# Recognizing a Mixed Surface on a UPF0102 Protein

A binder that covers greasy side chains must also accommodate the charges beside them. This site on UPF0102 protein DHH42_05930, from Eubacteriales, poses that problem across a helix, a strand and adjoining loops.

Target: MRAEGIRGESLAEGYLKSKGYKIIGRNEKLMGIEVDLIATAPDGDVCFIEVKSRTTYSYGYALEAVTPAKIARYKRFINLYTQIHRLYDKTLRIDVIAVSGDDVEHIENVGG

Starting 82-residue minibinder: MEDGLRVAAYAFLSGGSIEDPEDRRAAREFMRREGLSPEELLRRVIRELLERLGVSREEMRELLRAYRAAFLRSLREVAAED

Co-folded model of the target and the binder:
């Protein structure tokens, strides 16, 4: 959790747009659960995205940034979000975008 | 009609304030059409969250502690708009 999260989110957003995603939400919060970005993928999936900025190497594993507890909170968020917005006919997934310097790694569907 | 209730529920869950102009209009029109005060709309939101969206009573207590004042303030502002 760094002040550099704003820069990381901007890089993640630019990356997603370059890949054909449409950003539909930024820094959304429901019941104290925060999701960094929400986007529609080119295939129609709705992606709930955790953006991680690395300010130091912690052994280079993006999946270390998404704990089971974080996944459970995202799933609670998604459940509320889908009911409010009536997204019952969409595939929903959790993605991670890891930012290191100017490098962006996009890991799809981390919450299985 | 459901748009105004949905907007209010989302706002309550997200911090209490309705800021988007279209959302404010939807909430205002809903309150006027249904004859609801801000407090009455809050009660409808509470019922919707408990009965339809799987919010537990414990979670609702926490939401009310955190956001009730901001939500009612926001709705009073919305109701006063032309």
């Amino acid at each position: 959790m760094r002040a550099e999260g704003i820069r990381g989110e901007s890089l993640a957003e630019g990356y997603l747009k370059s890949k054909g995603y449409k950003i539909i939400g930024r820094n959304e919060k429901l019941m104290g659960i925060e999701v960094d970005l929400i986007a529609t993928a080119p295939d129609g999936d709705v992606c709930f995205i955790e953006v991680k900025s690395r300010t130091t190497y912690s052994y280079g594993y993006a999946l270390e940034a998404v704990t089971p507890a974080k996944i459970a909170r995202y799933k609670r968020f998604i459940n509320l979000y889908t009911q409010i917005h009536r997204l019952y006919d969409k595939t929903l997934r959790i993605d991670v975008i890891a930012v290191s310097g100017d490098d962006v790694e996009h890991i799809e569907n981390v919450g299985g | 009609m459901e748009d105004g209730l949905r907007v209010a529920a989302y706002a309550f869950l997200s911090g209490g304030s309705i800021e988007d102009p279209e959302d404010r209009r939807a909430a205002r029109e809903f309150m006027r059409r249904e004859g609801l005060s801000p407090e009455e709309l809050l009660r409808r939101v509470i019922r919707e969250l408990l009965e339809r969206l799987g919010v537990s009573r414990e979670e609702m207590r926490e939401l009310l502690r955190a956001y009730r004042a901001a939500f009612l303030r926001s709705l009073r502002e919305v109701a006063a708009e032309d």

All structures and binding effects here are computed, and however plausible, none has been measured. Each variant makes replacements in the template, the best binder so far, and is compared with it.

## The first helix and the target's aromatic patch

The first variant changes Arg6 to Lys, Tyr10 to Gly, Glu59 to Met and Leu63 to Arg. Arg6 rests on target Ile84, near the like-charged Arg86. Tyr10 hydrogen-bonds to target Glu28 and covers Leu30, Tyr81, Ile84 and His85. Glu59 pairs with target Arg76 and lies against Met31, which Leu63 grazes. The variant is predicted to be strongly affinity-lowering. No reliable pose emerges, possibly because a ring and a salt bridge disappear together.

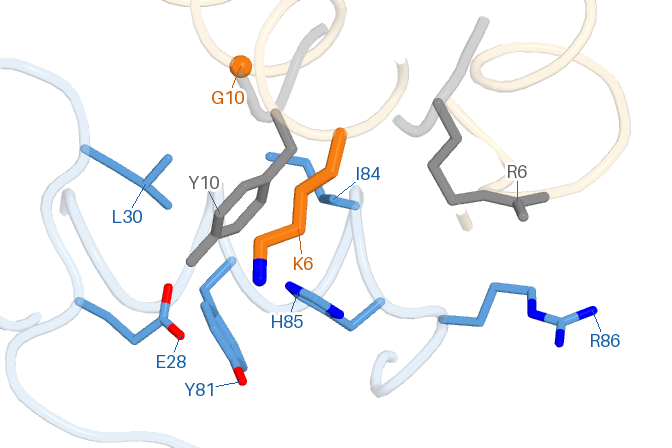
Tyr10 to Gly and Arg6 to Lys, with old side chains gray, new ones orange, and target residues including Glu28, Ile84 and Arg86 blue. The close-ups each come from a single predicted structure, whose polar contacts are dashed; a bond that most other predictions lack is treated as absent in the text.

Next come Ala9 to Leu, Tyr10 to Ser, Ala66 to Arg and Glu81 to Asp; only Tyr10 has steady target contacts. In predicted binding, this is neither a gain nor a loss, and the template stays. Ser10 just brushes target Leu30 and Ile84, and the others make no lasting contact, so the ring appears dispensable.

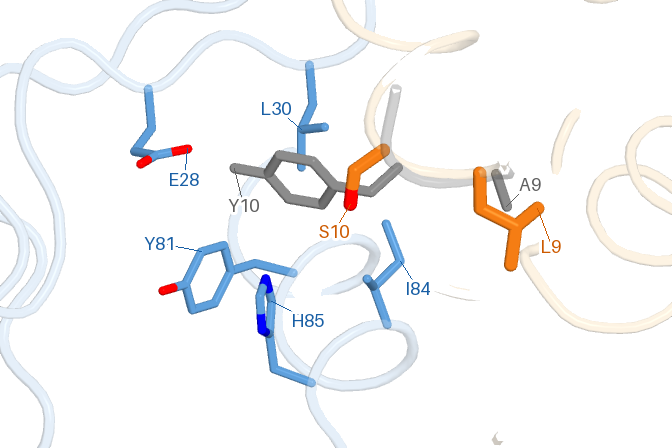
Tyr10 to Ser and Ala9 to Leu near target Leu30 and Ile84.

Another variant changes Tyr10 to Phe, Arg52 to Phe and Glu59 to Asp, altering the partners of target Glu28, Gln83 (a glancing contact) and Arg76. With these replacements, the binder is expected to bind far worse. Its placement becomes uncertain. Ser10 also gives up the Glu28 bond, so the shorter acid at 59 may matter more than the missing hydroxyl.

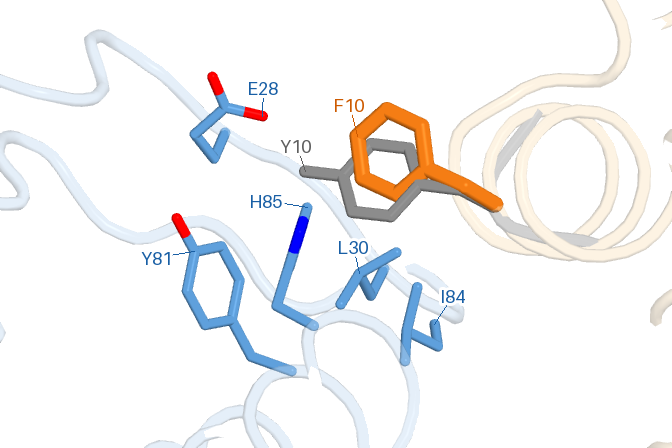
Tyr10 to Phe, overlaid on the earlier pose, near target Glu28 and His85.

Arg6 to Tyr and Tyr10 to Glu replace two residues that lean on target Ile84. The pair seems to help predicted binding and enters the template. Both still touch Ile84, and Glu10 hydrogen-bonds to target His85 despite approaching the like-charged Glu28. That bond, or relief of repulsion with target Arg86, could explain the gain.

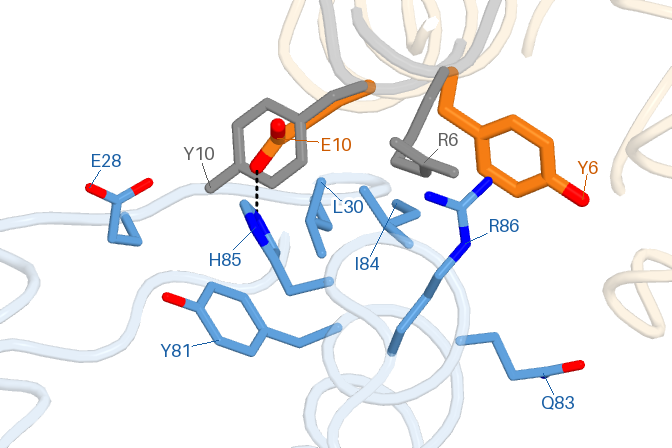
Tyr10 to Glu and Arg6 to Tyr beside target Ile84, His85 and Arg86.

## The flanking arginines and Met31

Asp3 to His, Arg52 to Asn and Glu59 to Gln affect salt bridges to target Arg86 and Arg76 and a light touch on Gln83. Computationally, this binder compares very unfavorably with the template. It has no dependable pose, plausibly because both arginines lose their acidic partners.

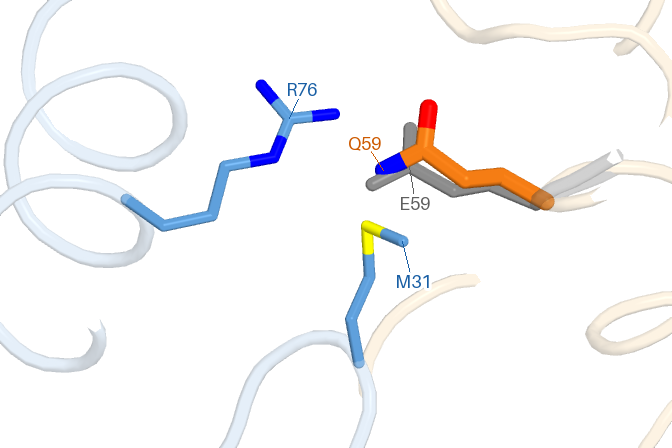
Glu59 to Gln, overlaid on the earlier pose, near target Met31 and Arg76.

The next variant combines Ala9 to Val, Arg52 to Asn, Leu63 to Val and Ala69 to Pro. Neither alanine has a steady contact; Arg52 grazes target Gln83, and Leu63 now rests on target Met31. The variant is predicted to be affinity-enhancing and becomes the template. Val9 reaches target Ile84 as binder Leu53 leaves it, and binder Val55 joins Val63 on Met31. Asn52 still grazes Gln83, and Pro69 makes no steady contact. Better nonpolar packing is a likely cause, though no single replacement can claim it.

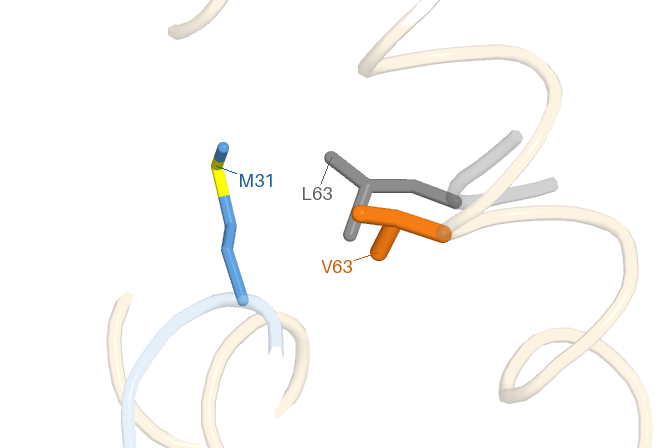
Leu63 to Val beside target Met31.

## The binder loop and the target helix

Tyr6 to Phe, Ser14 to Ile, Leu53 to Met and Gly54 to Lys come together. Tyr6 and Leu53 lie against target Ile84 and Gln83, Ser14 hydrogen-bonds to the backbone of target Lys29, and the Gly54 backbone bonds to target Arg76. In predicted binding, this is a long step backward. Met53 spreads over target Leu80, Gln83 and Ile84, but the other three make only faint contact, while binder Val9 and Glu10 lose their packing on Ile84 and His85, respectively. The two lost hydrogen bonds may be responsible.

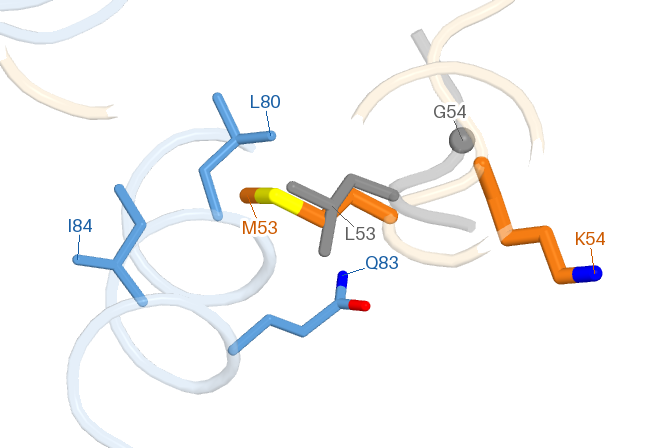
Leu53 to Met and Gly54 to Lys near target Leu80, Gln83 and Ile84.

Val9 to Leu, Leu53 to Gln and Val63 to Leu alter the side chains on target Ile84, Gln83 and Met31. So changed, the binder is expected to bind much worse. The model cannot place it with confidence. Leucine has been tolerated at 9 and 63 in earlier backgrounds, which casts some suspicion on polar Gln53.

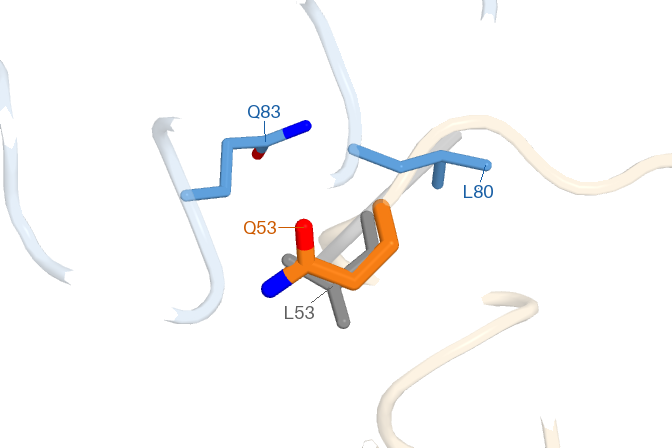
Leu53 to Gln, overlaid on the earlier pose, near target Leu80 and Gln83.

Tyr6 to Arg and Leu53 to Ile revisit the contacts with target Ile84 and Gln83. The pair seems not to matter for predicted binding and is not retained. Both contacts persist, although binder Glu10 stops packing against target His85. Tolerance of Arg6 suggests that repulsion from target Arg86 is a minor concern.

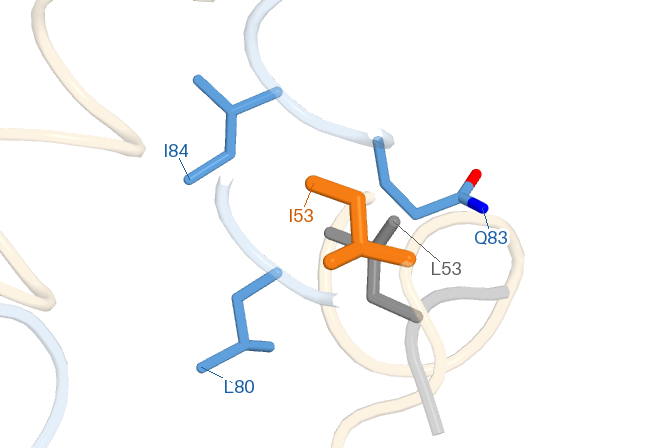
Leu53 to Ile near target Leu80, Gln83 and Ile84.

## The nonpolar center

Val9 to Ala and Phe71 to Tyr change one residue on target Ile84 and one without steady contact. Computationally, the binder fares far worse than the template. Neither new residue holds a target contact. Losing valine's two methyl groups against Ile84 is the simplest explanation, though Tyr71 could disturb the binder's fold.

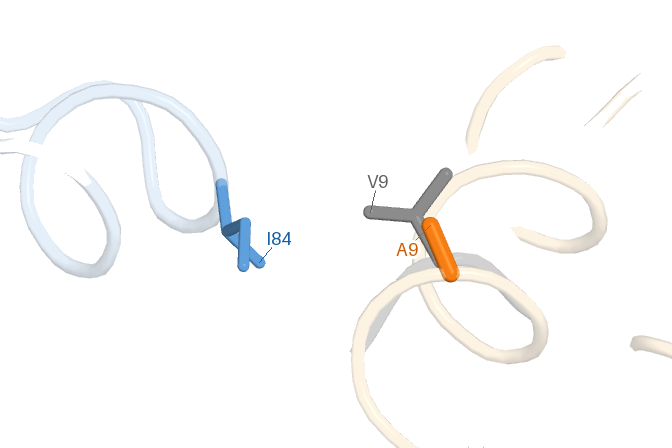
Val9 to Ala beside target Ile84.

Tyr6 to His, Leu13 to Ile and Glu59 to Arg follow. Besides the contacts of Tyr6 with target Ile84 and Glu59 with target Arg76 and Met31, this involves Leu13, which covers target Leu30 and Met31 and forms a backbone-to-backbone hydrogen bond with Met31. The variant is predicted to be sharply affinity-lowering. No trustworthy pose remains. Arg59 would face another positive charge, and isoleucine's branching may fit poorly.

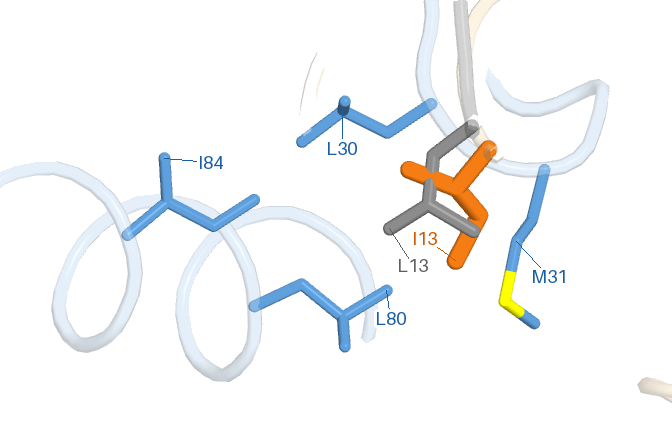
Leu13 to Ile, overlaid on the earlier pose, near target Leu30 and Met31.

Val9 to Asn and Leu13 to Phe replace the aliphatic groups on target Ile84, Leu30 and Met31. For predicted binding, this is a large step backward. The pose is unresolved; an amide may suit the greasy surface badly, and a ring may crowd it.

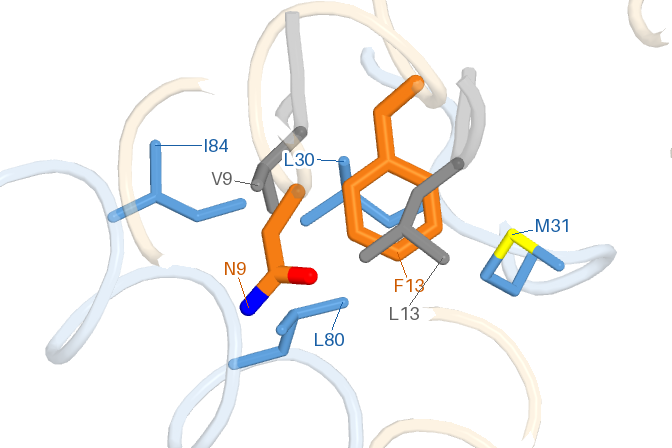
Leu13 to Phe and Val9 to Asn near target Leu30, Met31 and Ile84.

Glu10 to Lys, Leu13 to Thr and Leu53 to Asp alter the partners of target Ile84 and His85, Leu30 and Met31, and Gln83, respectively. With all three, the binder is expected to bind far more weakly. No convincing complex forms, perhaps because two leucines give way to smaller polar groups.

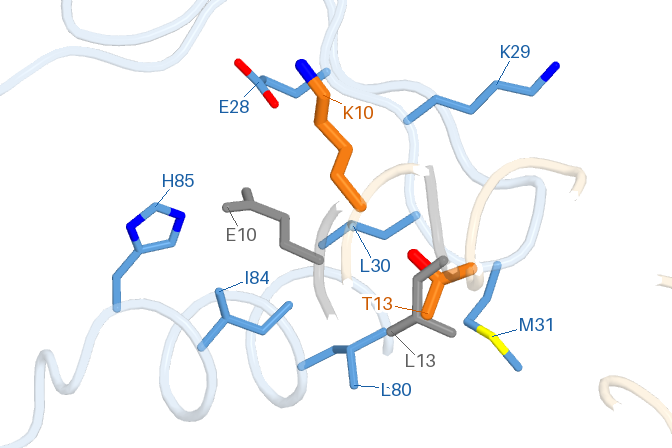
Leu13 to Thr and Glu10 to Lys near target Glu28, Leu30, Met31 and His85.

## The loop and the surrounding scaffold

Ser17 to Thr, Leu53 to Met and Leu64 to Val include just one steady contact residue, Leu53 on target Gln83. The set seems to help predicted binding and is carried forward. Met53 keeps that packing and adds a hydrogen bond from its backbone to Gln83, while Thr17 and Val64 make no steady contact. The bond may explain the gain, and the earlier loss with Met53 probably reflects the accompanying replacements.

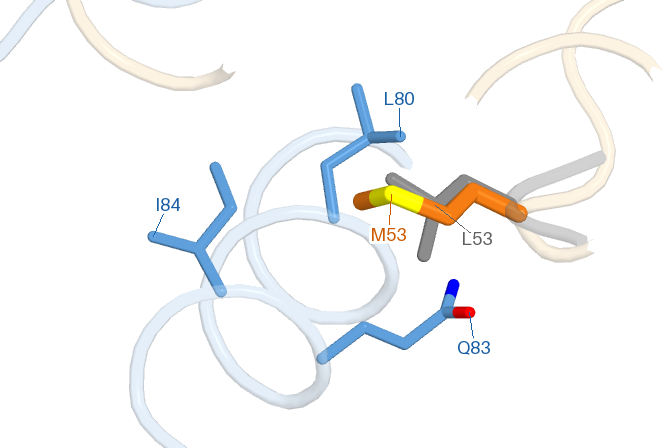
Leu53 to Met near target Leu80, Gln83 and Ile84.

Asp3 to Ser, Asn52 to Glu, Val55 to Lys and Glu59 to His affect both salt bridges, the faint contact with target Gln83 and the packing on target Met31. Computationally, this binder falls far below the template. Its pose is unreliable, plausibly because both ion pairs vanish and a charge replaces valine beside Met31.

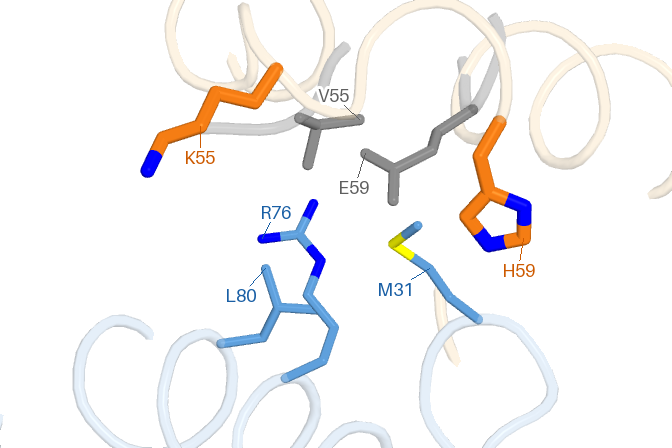
Glu59 to His and Val55 to Lys, overlaid on the earlier pose, near target Met31 and Arg76.

Leu36 to Val and Ile46 to Arg change residues with no steady target contact. The variant is predicted to be affinity-preserving, and the template stands. Neither newcomer engages the target, consistent with the unchanged outcome.

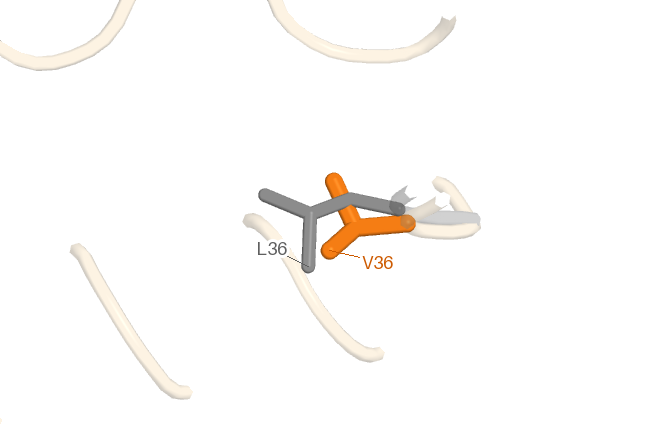
Leu36 to Val, with no target residue close enough to draw.

## What the site favors

The best design is the template containing Tyr6, Val9, Glu10, Thr17, Asn52, Met53, Val63, Val64 and Pro69. It has a confidently modelled interface and is predicted to bind far better than the starting binder.

Final sequence: MEDGLYVAVEAFLSGGTIEDPEDRRAAREFMRREGLSPEELLRRVIRELLENMGVSREEMREVVRAYRPAFLRSLREVAAED

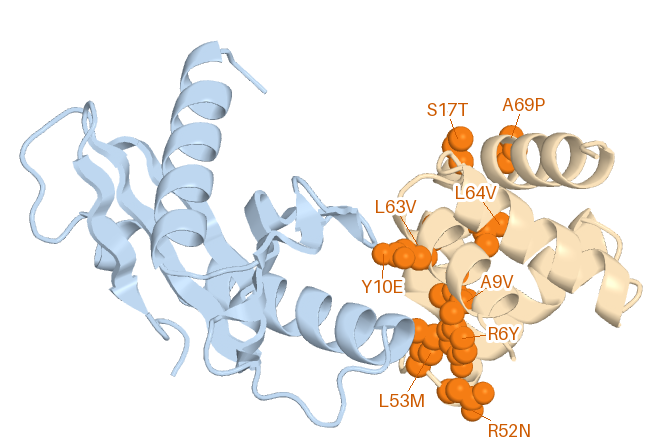
The final complex, with the target pale blue, the binder pale orange and side chains that differ from the start as orange spheres.

The predictions favor an aliphatic center: binder Val9 on target Ile84, Leu13 on target Leu30 and Met31, and Val55 on Met31. Around it, they favor binder acids at 3 and 59 for target Arg86 and Arg76, and Glu10 for target His85, although position 10 also tolerates other residues. Binder Ser14, Gly54 and Met53 supply hydrogen bonds to target Lys29, Arg76 and Gln83, each involving a backbone.

They disfavor shrinking Val9, reshaping Leu13, placing polar side chains at 9, 53 or 55, adding bulk at 14 or 54, and replacing Asp3 or Glu59, even with a shorter acid at 59. Every variant combines replacements, so these preferences remain inferences.